Mutating a minibinder against 3-oxoacyl-[acyl-carrier protein] reductase

The target is a bacterial 3-oxoacyl-[acyl-carrier protein] reductase: MRQQKRGKIVSLSSIAGRRSAPFMGIYGVAKAGIEMMTKVMAQELAPFNIQVNAVAPCMVRTKFSEPFWSNAEFYDQIVKAIPIGRIAEPADVAWPVLFLCSEASDFMTGQTMMVDGGSSAI

The starting binder is: GARRLYIAPNPDFLIVFVDDDGDDYEPDPGPDPDEDSPFDLRAAAEDLKEALEDAADELGDEIEVEVVN

The two are predicted to dock like this:
């Protein structure tokens, strides 16, 4: 059986992962578990030249999140917590993911990258 | 060969695996979220797939993206 020469694992948390919201408390707990899992897996897989990282976005404009960004009052409250002043687009998440899946990130493992328009910096 | 990215939608997150065109690919060991889940992340996974393909095209990178169950 051939040993794998390299690999990348990138996990993305749900939109509710870092925030409490109505009906989203369980996603917050799951996200904290993803951050710990990322560190544990990074340690375990490093000998196999596999890097393990996570991306933690703010709300992303997707069909899954549409009930939250299509309501103007909800949207206004959400973006007040985002210094950049808008929710993320799928492309805003895709570029960090491609970076973490590339050789450019070979020295990064066990890390959670915040792609959240600044919301976790406050 | 071409770089393959797999997106595995789980109940709470999306996992992207990179496989270097090998036979030893092992996706997320968890099975798919149950089909009765009210929080199906498959639509978000398809949006991410499209965005990844578009970004890779801008770089001239050849990748294959597959959303797995």
């Amino acid at each position: 059986m051939r040993q794998q020469k390299r690999g990348k694992i990138v996990s993305l948390s749900s939109i509710a992962g870092r925030r409490s919201a109505p009906f989203m408390g369980i996603y917050g707990v799951a996200k904290a578990g993803i951050e710990m899992m990322t560190k544990v897996m990074a340690q375990e897989l490093a000998p196999f030249n596999i890097q393990v990282n996570a991306v933690a976005p703010c709300m992303v404009r997707t069909k899954f999140s549409e009930p939250f960004w299509s309501n103007a009052e909800f949207y206004d409250q959400i973006v007040k917590a985002i210094p950049i002043g808008r929710i993320a687009e799928p492309a805003d998440v895709a570029w960090p993911v491609l970076f973490l899946c590339s050789e450019a990130s070979d020295f990064m493992t066990g890390q959670t990258m915040m792609v959240d328009g600044g919301s976790s910096a406050i | 060969g071409a770089r393959r990215l797999y997106i595995a939608p789980n109940p709470d997150f999306l996992i992207v695996f990179v496989d270097d065109d090998g036979d030893d690919y092992e996706p997320d060991p968890g099975p798919d979220p149950d089909e009765d889940s009210p929080f199906d992340l498959r639509a978000a996974a398809e949006d991410l797939k499209e965005a990844l393909e578009d970004a890779a095209d801008e770089l001239g990178d050849e990748i294959e993206v597959e959303v797995v169950n």

All structures and changes in binding described here are computed predictions, and none has been checked by experiment.

The first mutant carries F13G, I15R and D47E, and it scores above the starting binder. On the binder's second strand, R15 packs against target I9 and hydrogen-bonds to S11, whereas the isoleucine only grazed this region. In the preceding loop, G13 trades packing on target L12 for a backbone hydrogen bond to S20. On the helix, the longer E47 keeps its hydrogen bond to the target's K63 backbone and adds packing on T62 and K63. The pose also shifts, so no single mutation can take the credit. This mutant becomes the template, the best design so far, on which further mutations are made.

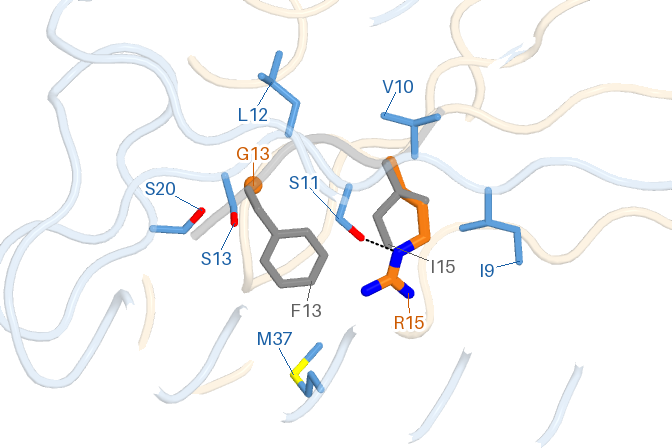
I15R and F13G near target I9, S11, L12 and S20, with old side chains gray, new ones orange and target residues blue. Throughout, dashed lines are the polar contacts of just the one model drawn; the text goes by what most predictions agree on, which may be fewer bonds.

V16T, F17I, L48K and I63E together score far below the template. No reliable pose emerges, so only the old contacts offer clues. Binder V16 pairs its backbone with target V10 and packs on V97, while F17 rests on target I9. Three of the mutations replace hydrophobic side chains with polar or charged ones, which may disturb the interface or the binder's own fold.

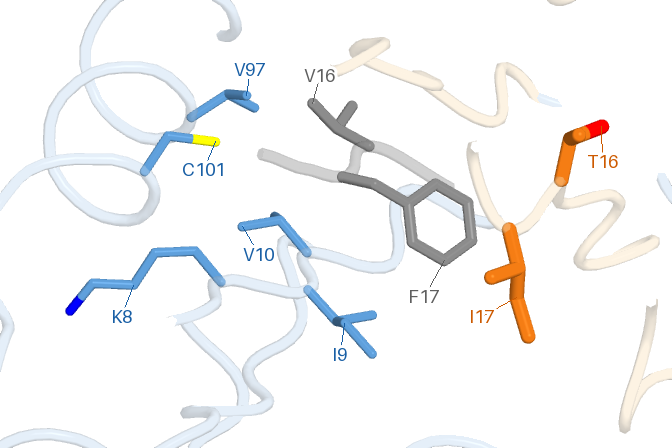
V16T and F17I laid onto the earlier pose, near target I9, V10 and V97.

With D40L, A55V and A56M, all on the helix, the mutant scores below the template. L40 and V55 keep their predecessors' contacts with target F64 and W95, and M56 gains packing on target L98. Elsewhere, binder L41 loses target P22, binder E58 loses W95, and binder R3 comes close to the like-charged target R6. These costs may outweigh the added hydrophobic contact.

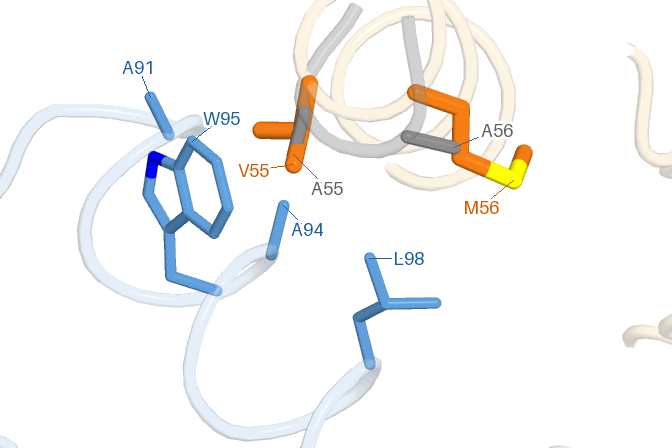
A55V and A56M beside target A91, A94, W95 and L98.

The combination D12G, D34N and D40G also scores below the template. In a binder loop, G12 hydrogen-bonds to target S14, where the aspartate bonded to S13. Position 34 makes no lasting contact either way. G40 gives up most of the packing on target F64, and since glycine also tends to destabilize helices, it is a plausible culprit.

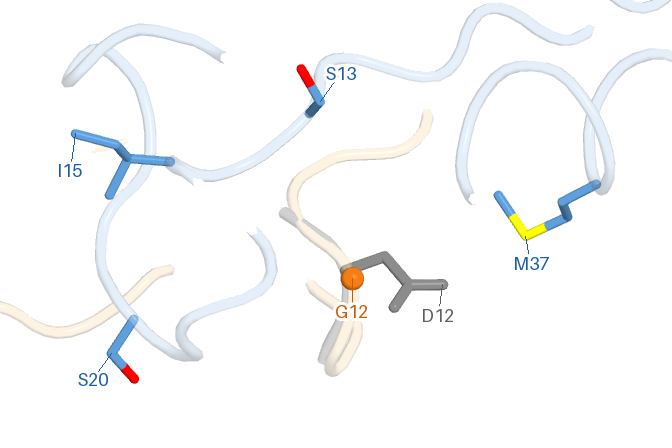
D12G near target S13, I15 and S20.

Next come L14V, D34E and A56W, which score far below the template. The binder cannot be placed with confidence. In the template, L14 pairs its backbone with target L12 and packs on P22 and F23, which a shorter valine may not reach. Tryptophan may also be too bulky at position 56, where alanine just brushes target L98.

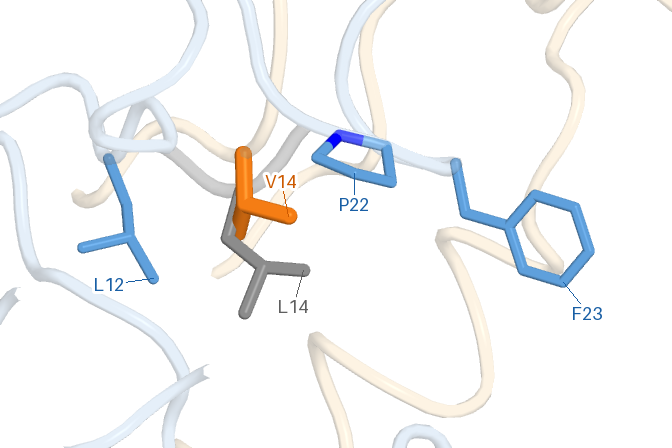
L14V near target L12, P22 and F23.

A mutant with V16R, A55Y and E58R scores far below the template. It too lacks a trustworthy pose. Arginine brings a long, charged side chain to the strand position that packs on target V97. Binder positions 55 and 58 both lie against target W95, where tyrosine may need more room than is available.

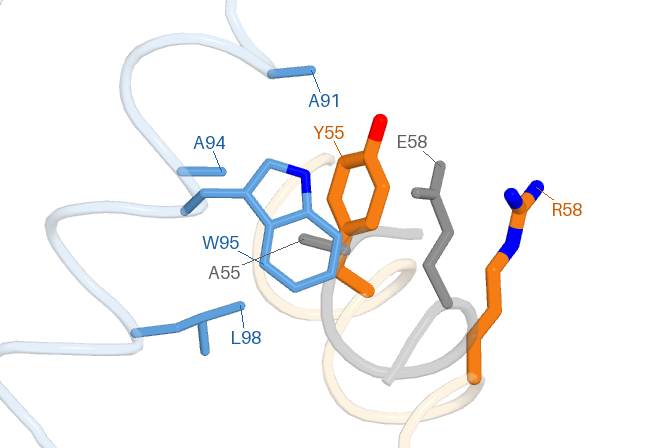
A55Y and E58R beside target A91, A94, W95 and L98.

Combining L14V, D20F, A51L and L59P gives a mutant that scores far below the template. No dependable pose is found. The original residues pack on target P22 and F23 (L14), R6 (D20), P90 (A51) and W95 (L59). Leucine could crowd P90, and proline, which lacks a backbone NH, could disrupt the end of the binder's helix.

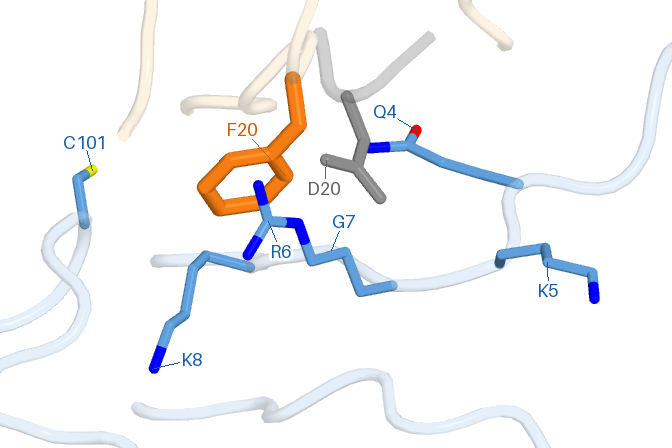
D20F near target K5, R6 and K8.

R3Y, R15Q, D34N and D40F score below the template. On the binder's first strand, Y3 loses arginine's hydrogen bond to the target's C101 backbone and makes only glancing contact. Q15 still bonds to target S11 but no longer packs on I9, perhaps because glutamine is shorter. F40 keeps the contact with target F64, and N34 stays off the interface.

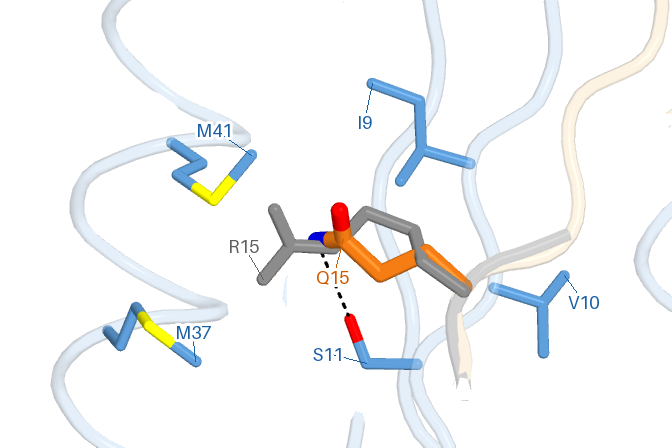
R15Q near target I9, V10 and S11.

The mutant bearing R3S, F17L, D21Y and L52E scores below the template as well. S3 loses the bond to target C101, while L17 still packs on target I9. Y21 exchanges a salt bridge with target K5 for packing on K5, R6 and I50. E52 loses target L98 and sets a carboxylate against A94 and V97, probably a costly place for a charge.

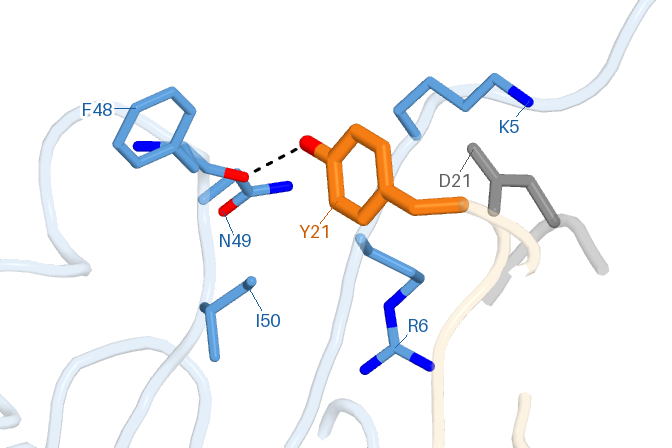
D21Y near target K5, R6 and I50, with the old binder laid onto the new pose.

D19A, A55V, L59V and D61R yield a mutant that scores above the template. V55 packs on target A91 and A94 as well as W95, suggesting that a modest enlargement fills this space. V59 keeps the W95 contact, R61 in the next loop lightly touches target S102, and A19 makes no persistent contact. Binder F39 and I63 also gain packing on target F64 and L98, respectively. A55V appeared earlier in a mutant that lost ground, so its value may depend on its companions. All four mutations enter the template.

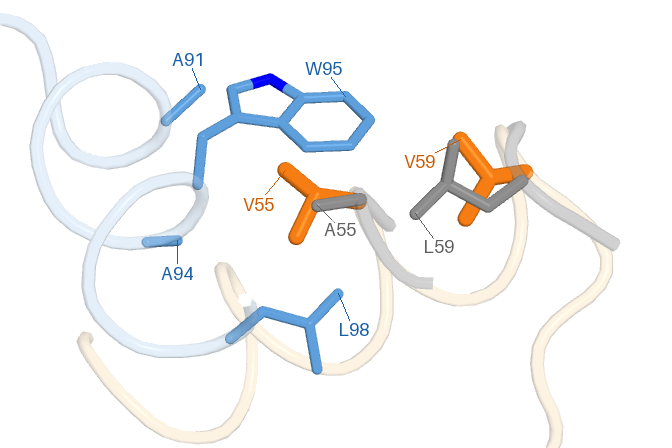
A55V and L59V beside target A91, A94, W95 and L98.

F17M, P27L and L48N score below this new template. M17 only skims target I9, and the polar N48 loosens the helix's packing on target L12. Loop position 27 stays clear of the target. Binder V16, E47 and I63 each lose a packing contact too, suggesting a generally looser fit.

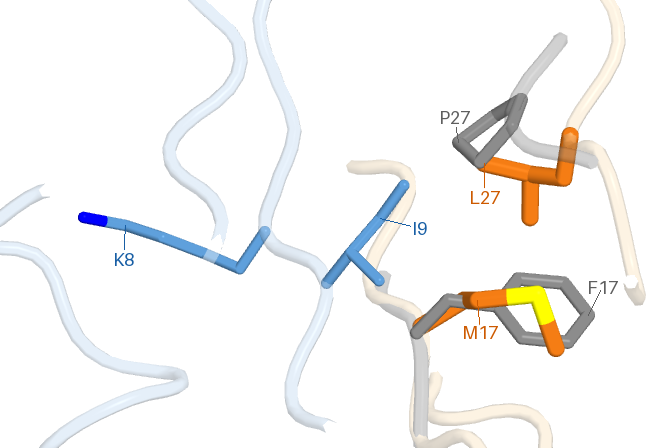
F17M and P27L, shown with target K8 and I9.

With V16E, D21N, D40G and I63L, the mutant scores far below the template. Its pose is too uncertain to read. In the template, D21 and D40 have little or no target contact, I63 packs on target L98, and V16 on target V97 and C101. Threonine, arginine and glutamate at position 16 have now each accompanied the loss of a clear pose, suggesting a need for a hydrophobic residue, though none was tried alone.

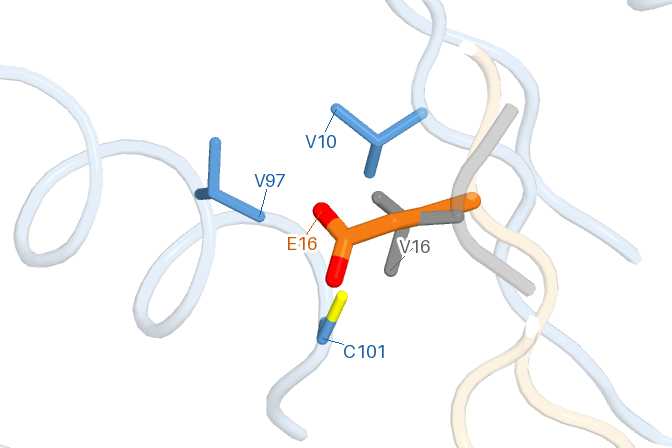
V16E near target V10, V97 and C101.

The set D12G, L14A and V59T scores far below the template. G12 and A14 retain their backbone hydrogen bonds to target S14 and L12, and T59 still meets target W95. However, A14 no longer packs on L12, and binder V16, E58 and I63 lose target C101, W95 and L98, respectively. Backbone pairing apparently needs the support of side-chain packing.

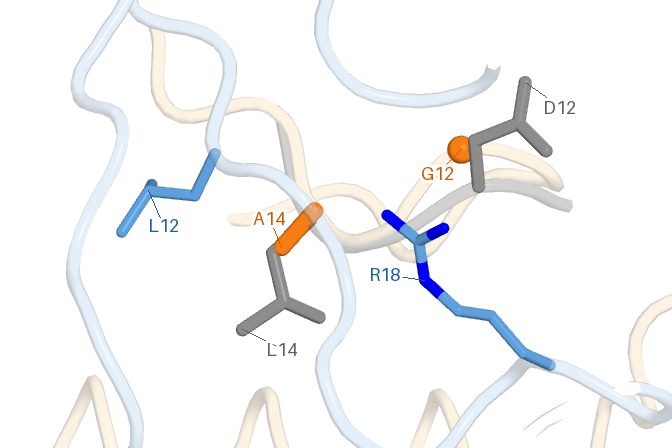
D12G and L14A near target L12 and R18.

A mutant carrying R15Q, F17I, Y25N and E47H scores below the template. Neither Q15 nor I17 packs properly on target I9, and N25 loses the loop's contact with target I50. H47 packs on target F64 but gives up T62 and K63, including the hydrogen bond, which glutamate's flexible side chain may be better able to make.

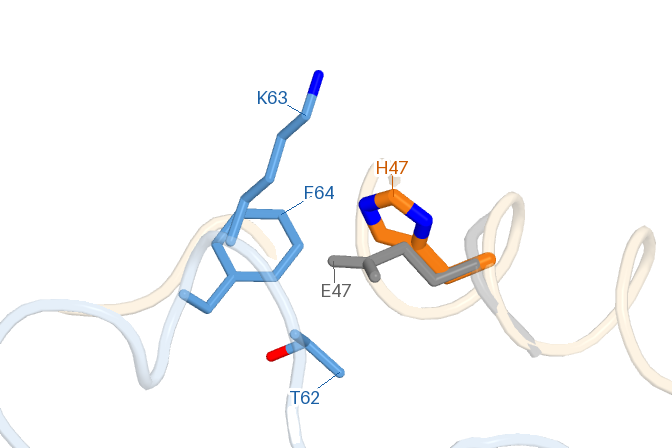
E47H near target T62, K63 and F64.

L5V, R15Y, E47H and L52I score far below the template. The shorter V5 loses target C101, Y15 moves from target I9 to S11 and M37, and H47 again trades T62 and K63 for F64. I52 only grazes target A94, V97 and L98, so shape may matter here as well as hydrophobicity.

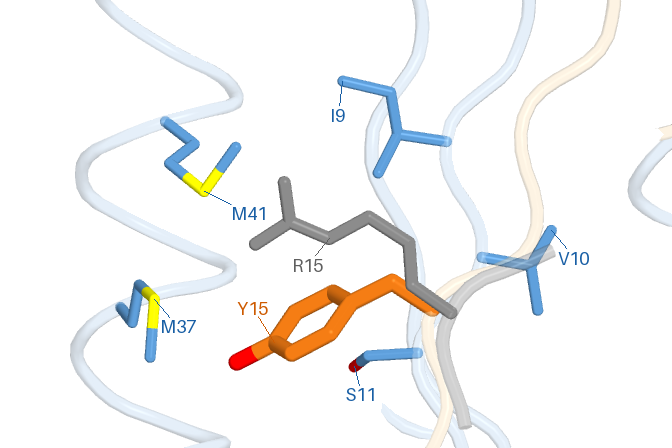
R15Y near target I9, S11 and M37.

The mutant with R3L, N10M, Y25M and D40E scores above the template. L3 replaces a hydrogen bond with packing on target C101, which tyrosine and serine did not achieve. E40 packs on target F64, which the aspartate had come to touch only lightly. Neither loop methionine holds a target contact, and binder Y25, F39, L48 and I63 all give up some packing, so the contacts only partly explain the gain. These four mutations are kept.

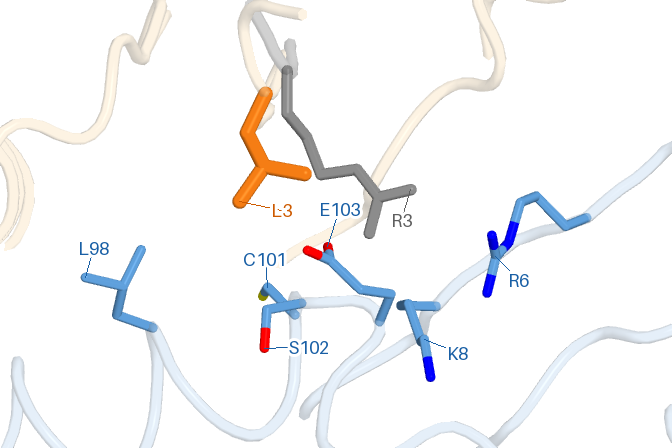
R3L near target L98, C101 and S102.

This mutant is the best design overall and scores far above the starting binder, with a confidently predicted interface: GALRLYIAPMPDGLRVFVADDGDDMEPDPGPDPDEDSPFELRAAAEELKEALEDVADEVGREIEVEVVN

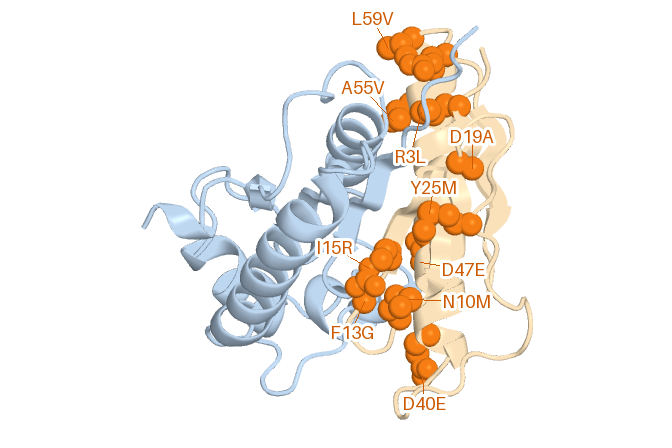
The final complex, with the target pale blue, the binder pale orange and side chains that differ from the start as orange spheres.

Against this target, the predictions favor a binder that pairs a strand with the target's strand and lays a helix along its hydrophobic surface. Binder L14, V16 and V18 make the backbone bonds to target L12, V10 and K8. Position 14 appears to need leucine's reach, and position 16 a compact hydrophobic side chain for target V97 and C101. Binder R15 and F17 cover target I9, with R15 also bonding to S11, while binder L3 and L5 pack on C101.

On the helix, the predictions favor alanine at 51 against target P90, leucines at 48 and 52 against the patch around target A94, and valines at 55 and 59 against target W95, joined by binder E58. Charged residues suit the edges: binder E40 lies on target F64, E47 bonds to the target's K63 backbone, and binder D23 and R61 form salt bridges with target K5 and E103.

The predictions disfavor polar or charged residues at binder positions 16, 48 and 52, smaller ones at 5, 14 and 17, replacement of R15 or E47, large aromatics at 55 and 56, and glycine or proline in the helix. Every mutation was tried in combination, so these preferences remain inferences.